The starting design is a nanobody that sits against a mostly helical face of its target, a toxin from Alphaproteobacteria (possibly a single domain of it). All structures and binding effects here are model predictions, not experimental findings.

Target sequence: MNYRLSAKAEADLIQIYIDGVQDFGVAQAETYQDKIDQTIELIAENPEMARLRDEITPPVRIHPVHAHVIIYLVDDNRMVRILRVRHGRENWPENPIG

Starting nanobody: QVQLVESGGGLVQAGGSLRLSCAASGSSFSYIIMGWYRQAPGKQRELVAVIRPSGKERYADSVEGRSTISSDNAKNTVYLQLSSLKPEDTAVYYCNAGVLLRGVTGGHGDYWGQGTQVTVSS

Residues are numbered sequentially along each chain, not by an antibody scheme. The binder's Ile32 and Ile33 (CDR1), Leu47 (framework) and Val50 (CDR2) cover a hydrophobic patch formed by the target's Ile14, Tyr17, Ile18 and Val21. In CDR2, Arg52 forms a salt bridge with target Glu30, Lys56 with Asp34, and Arg58 with Glu10 and Asp37. In CDR3, His108 hydrogen-bonds to target Gln22. This design is the first lead, and all swaps are in the binder.

## Candidate 1

What impact does P53Y/G106N/H108V have on binding strength?

Result: Predicted binding strength increases greatly. Val108 gives up histidine's hydrogen bond but nestles against target Ile18, Val21 and Gln22, plausibly a better match for this largely nonpolar spot. Asn106 rests on Gln22, which glycine only grazed, while Tyr53 finds no steady partner. The credit cannot be divided, and all three swaps carry forward.

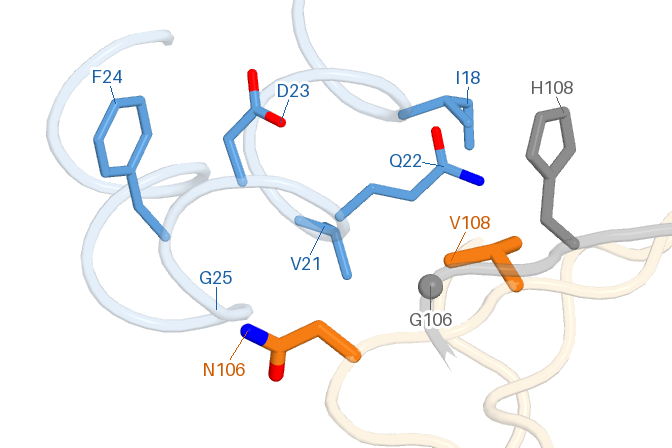
H108V and G106N near target Ile18, Val21 and Gln22, with old side chains gray, new ones orange and target residues blue. These views use one predicted model apiece and draw its polar contacts as dashes; a bond that most other predictions lack is treated as absent in the text.

## Candidate 2

Assume R52Y/V108A is introduced. Is binding predicted to drop?

Result: Yes, it is predicted to drop sharply, and the model cannot place the binder reliably. In the current lead, Arg52 lies against target Tyr17 and Gln33 and pairs with Glu30. Tyrosine lacks that positive charge, and alanine offers the hydrophobic patch less surface than Val108. Either loss could matter.

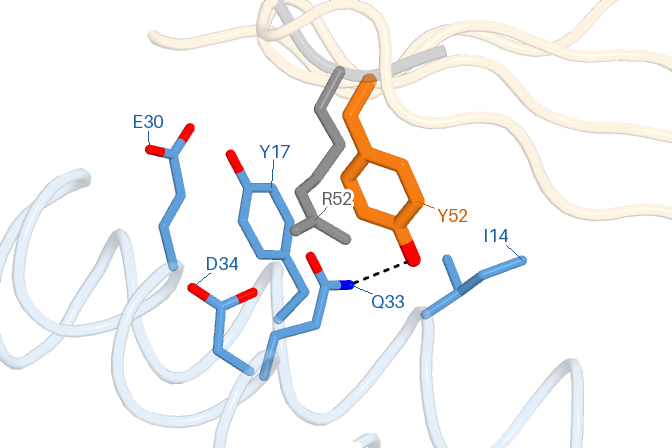
R52Y beside target Tyr17, Glu30 and Gln33.

## Candidate 3

How does R52Y/K56L compare with the current lead in affinity?

Result: It falls far short in predicted affinity, with no dependable binding position. The swaps remove the charges that pair with target Glu30 and Asp34, probably leaving this acidic stretch poorly matched.

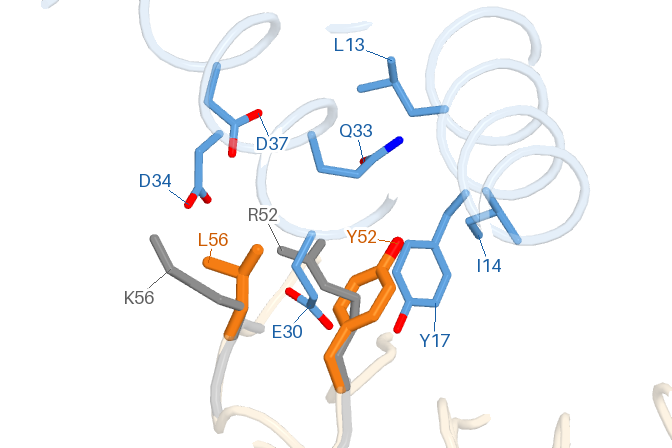
R52Y and K56L, overlaid on the lead's pose, near target Glu30, Asp34 and Asp37.

## Candidate 4

In a word or two, what is the binding consequence of R52W/V108W?

Result: Decline, and the predicted drop is large. Trp108 touches the same target residues as valine. Trp52 lies against target Ile14, Tyr17 and Gln33, but the Glu30 salt bridge disappears, as does binder Ser54's hydrogen bond to Glu30. Bulk seems a poor substitute for these polar links, although Trp108 may also contribute.

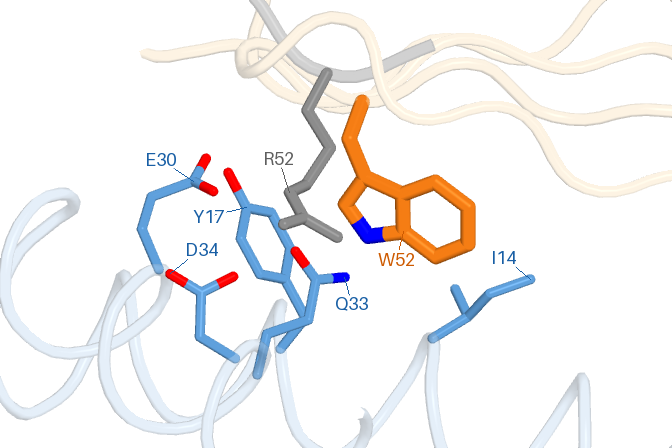
R52W among target Ile14, Tyr17, Glu30 and Gln33.

## Candidate 5

Is I32M/N106S bad news for binding?

Result: Yes, it is predicted to be very bad news. Ile32 rested on target Tyr17 and Val21; Met32 touches Ile18 and Val21 and forms a backbone hydrogen bond with Tyr17. However, Ser106 loses hold of Gln22 and the binder shifts, parting its Leu47 from Ile14 and its Val108 from Val21. The longer methionine may disturb the fit.

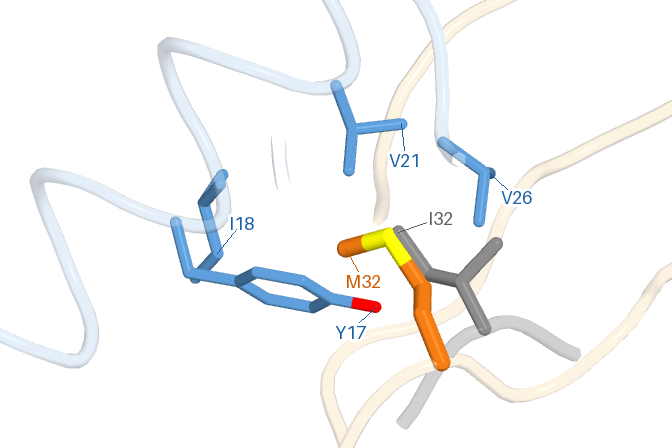
I32M near target Tyr17, Ile18 and Val21.

## Candidate 6

Identify the impact of R52H/Y59R/N106S on binding strength.

Result: Predicted binding strength decreases steeply, and the binder's placement becomes uncertain. Histidine is shorter than arginine and mostly neutral, so it is unlikely to preserve the salt bridge to target Glu30. Asn106's contact with Gln22 is also at stake, whereas Tyr59 only brushed Glu10.

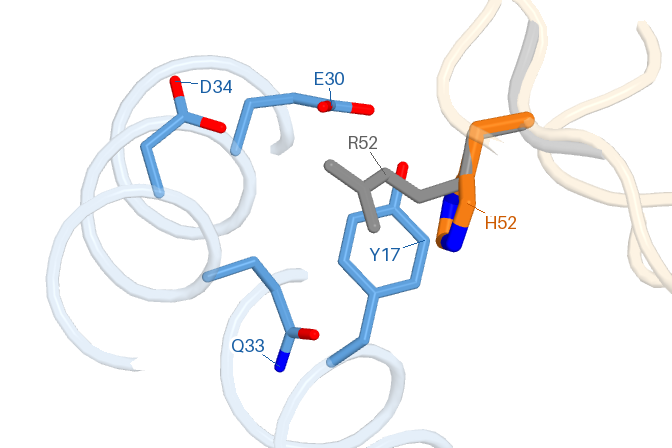
R52H, overlaid on the lead's pose, near target Tyr17, Glu30 and Gln33.

## Candidate 7

Suppose I33L/G107R is introduced. Is binding predicted to drop?

Result: No, it is predicted to rise. Leu33 keeps isoleucine's contact with target Tyr17 and adds Ile18, while Arg107 only skims Gln22. Elsewhere, binder Arg52 gains a salt bridge to Asp37, and Ile32 and Tyr53 gain backbone hydrogen bonds with Tyr17, though Val50 loses its grip on Ile14. Leucine's shape may seat the binder better, but neither swap is tested alone. Both join the lead.

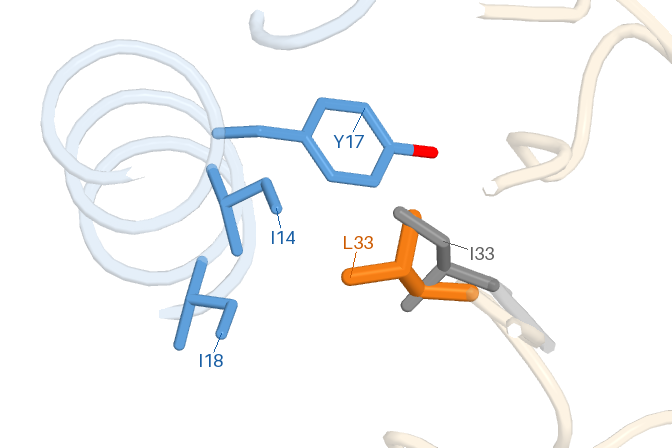
I33L beside target Ile14, Tyr17 and Ile18.

## Candidate 8

How does the affinity of L33M/Y53V/G103D compare with the current lead's?

Result: It matches the lead closely in the prediction, so the lead stays. Met33 keeps target Tyr17 and trades Ile18 for Ile14, and position 103 remains without a steady partner. Val53 gives up tyrosine's contact with Val26 and its backbone hydrogen bonds with Tyr17 and Glu30. Binder Arg52 also loses salt bridges to Asp34 and Asp37. The contacts do not explain why this costs so little.

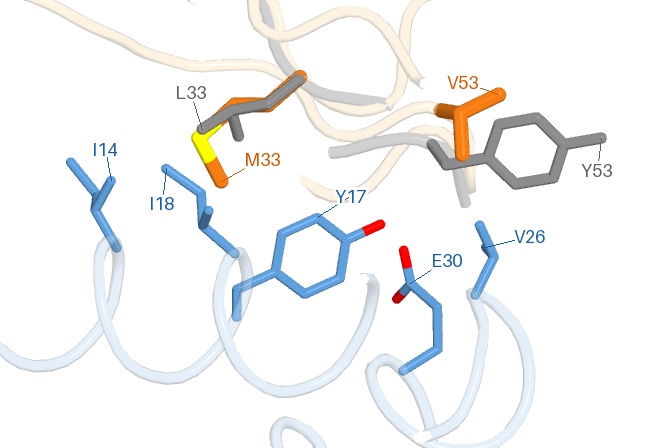
L33M and Y53V near target Ile14, Tyr17, Ile18 and Val26.

## Candidate 9

Briefly, what does I32L/Y59L do to binding?

Result: A large predicted decline, with no trustworthy arrangement of the complex. Ile32 sat against target Tyr17, while Tyr59 hardly met Glu10. Leucine, like methionine, lacks isoleucine's branch next to the backbone, which may matter at position 32, though Leu59 could be responsible instead.

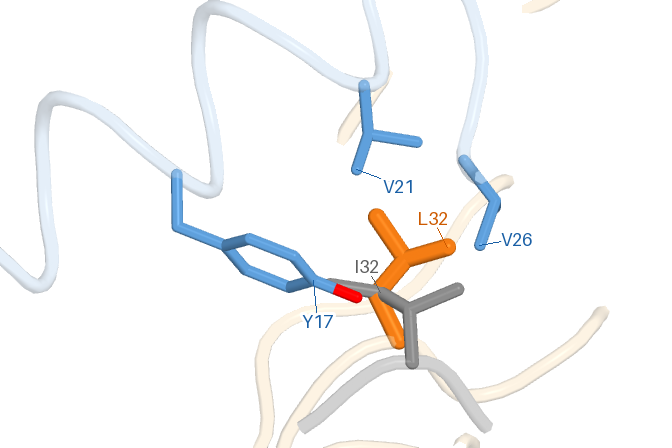
I32L near target Tyr17, Val21 and Val26.

## Candidate 10

Does R52I/Y53K/K56R spell bad news for binding?

Result: Yes, predicted binding is far weaker, and the model settles on no clear placement. In the lead, Arg52 bridges to target Glu30, Asp34 and Asp37, and Tyr53 covers Val26. Arg56 retains a charge where lysine met Asp34, and Lys53 adds another, yet they do not rescue the design. Where a charge sits may matter more than the total.

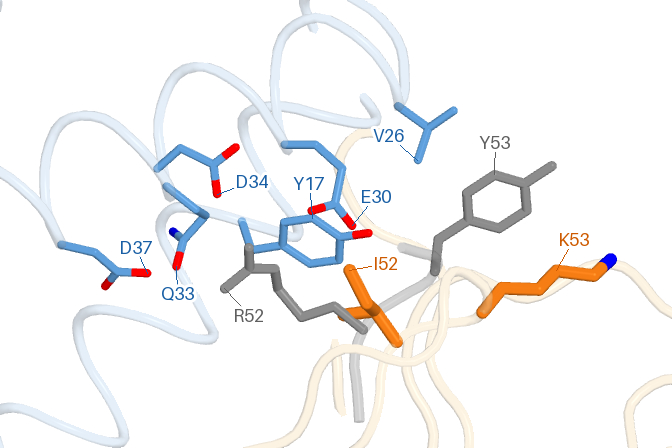
R52I and Y53K, overlaid on the lead's pose, near target Val26, Glu30, Asp34 and Asp37.

## Candidate 11

What effect does I32V/M34W/G98N have on binding strength?

Result: Predicted binding strength increases. Val32 makes less side-chain contact with target Tyr17 but keeps the backbone hydrogen bond, as well as isoleucine's early branch. Asn98 reaches Ile18 where glycine had no steady contact, and binder Leu33 gains Ile14. Trp34, like the methionine before it, has no steady target partner. Fuller coverage of the hydrophobic patch may explain the gain, and all three swaps carry forward.

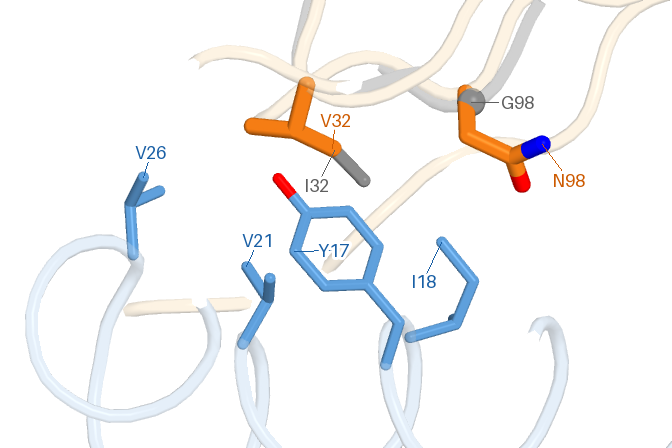
I32V and G98N near target Tyr17, Ile18 and Val21.

## Candidate 12

Assume K56N/R58Y/N106H is introduced. Is binding expected to drop?

Result: Yes, it is expected to drop heavily, leaving the binding position in doubt. The swaps remove the charges facing target Asp34 and Glu10 and replace the asparagine resting on Gln22. Weaker charge pairing is a plausible cause, but this candidate cannot single out a swap.

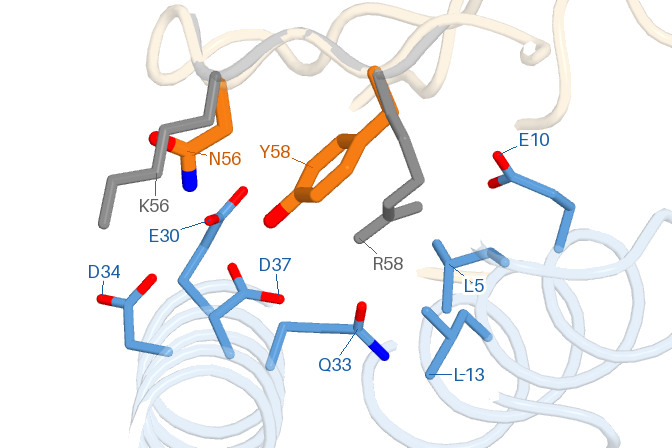
R58Y and K56N, overlaid on the lead's pose, near target Glu10, Leu13 and Asp34.

## Candidate 13

How does V50Y/R58E measure up to the current lead in affinity?

Result: Its predicted affinity falls far short, and no convincing complex emerges. Arg58 lay along target Leu5 and Leu13 and paired with Glu10, which glutamate would likely repel. Tyrosine may also crowd the spot where Val50 lightly met Ile14.

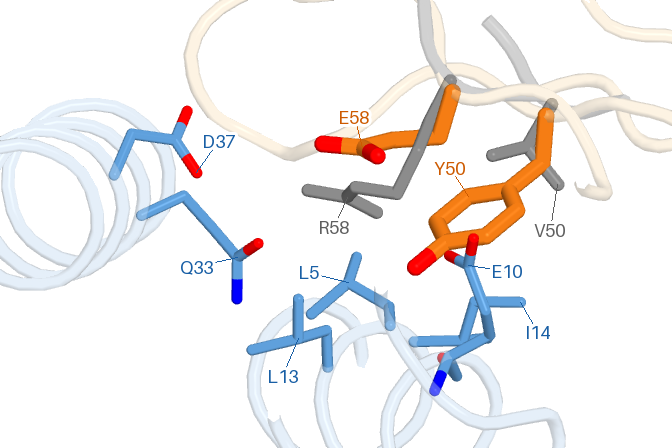
R58E and V50Y, overlaid on the lead's pose, near target Glu10, Leu13 and Ile14.

## Candidate 14

Sum up the binding consequence of R52I/S54L.

Result: A steep predicted decline, with the binder's position unresolved. Both original residues engage target Glu30, Arg52 through its charge and Ser54 through hydrogen bonds. The nonpolar replacements can offer neither from their side chains, probably stranding that carboxylate.

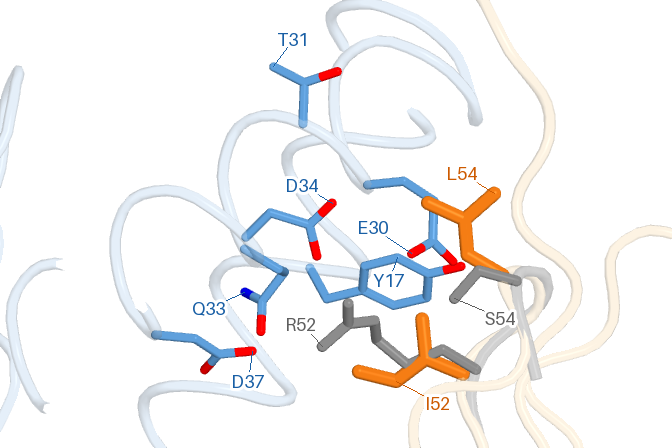
R52I and S54L, overlaid on the lead's pose, near target Glu30, Gln33 and Asp34.

## Candidate 15

Would L33P/R52L/Y59T be bad news for binding?

Result: Yes, a large loss is predicted, and the model finds no reliable fit. Leu52 cannot supply arginine's salt bridges. Proline may distort CDR1 where Leu33 covered target Ile14, Tyr17 and Ile18, while the swap at 59 affects only a faint contact with Glu10.

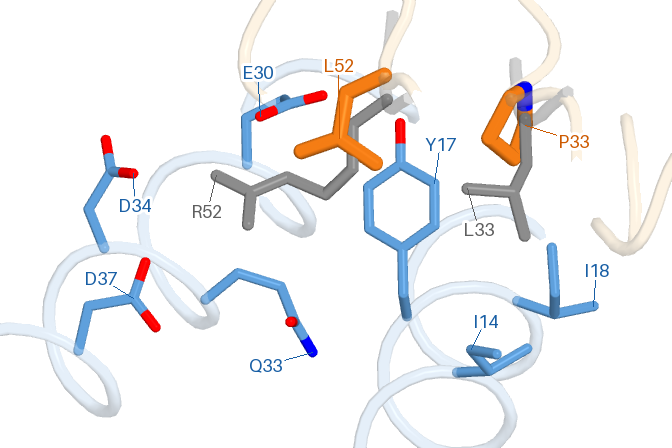
R52L and L33P, overlaid on the lead's pose, near target Tyr17, Ile18, Glu30 and Asp34.

## Candidate 16

Identify the impact of R58Y/Y59F on binding strength.

Result: Predicted binding strength is essentially unaffected, and the lead stays. Tyr58 keeps target Leu5, lets go of Leu13 and replaces the Glu10 salt bridge with a hydrogen bond. Phe59 has no steady contact, and binder Asp61 gains a salt bridge to target Arg4. Position 58 evidently can do without a charge here, which shifts suspicion in candidate 12 toward K56N or N106H.

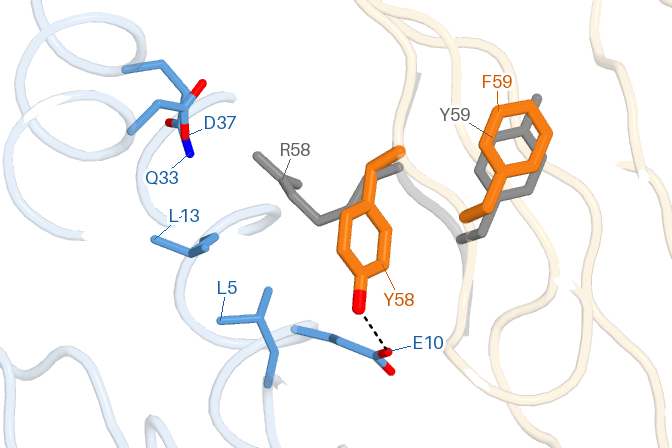
R58Y and Y59F near target Leu5, Glu10 and Leu13.

## What this target wants

The best design is candidate 11, which carries I32V/I33L/M34W/P53Y/G98N/G106N/G107R/H108V and is predicted to bind far better than the start, with a confidently modelled interface.

Final nanobody: QVQLVESGGGLVQAGGSLRLSCAASGSSFSYVLWGWYRQAPGKQRELVAVIRYSGKERYADSVEGRSTISSDNAKNTVYLQLSSLKPEDTAVYYCNANVLLRGVTNRVGDYWGQGTQVTVSS

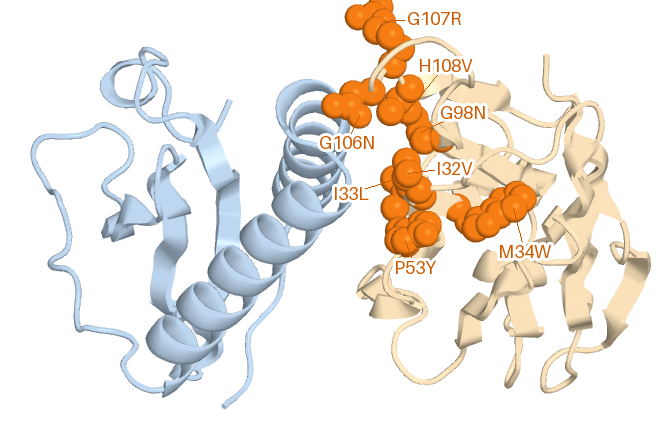
The final complex, with the target pale blue, the binder pale orange and side chains that differ from the start as orange spheres.

Since swaps always come in groups, preferences at single positions are inferences. Against the target's acidic Glu30, Asp34 and Asp37, the predictions favor arginine at binder position 52: every candidate that replaces it fares far worse. They also favor keeping Ser54 as a hydrogen-bond partner for Glu30 and Lys56 opposite Asp34. At binder position 58, either arginine or tyrosine can engage target Glu10.

Over the target's Ile14, Tyr17, Ile18 and Val21, the predictions favor modest nonpolar side chains on the binder: valine or isoleucine at 32, leucine or methionine at 33, and valine at 108. Asn98 and Asn106 add edge contacts with target Ile18 and Gln22, and position 53 tolerates tyrosine or valine.

The predictions argue against removing the positive charge at binder position 52 or 56, placing an acid at 58, and using leucine or methionine at 32. Bulk at 50, alanine or tryptophan at 108, and proline at 33 are also suspect, though each appears only beside another likely cause.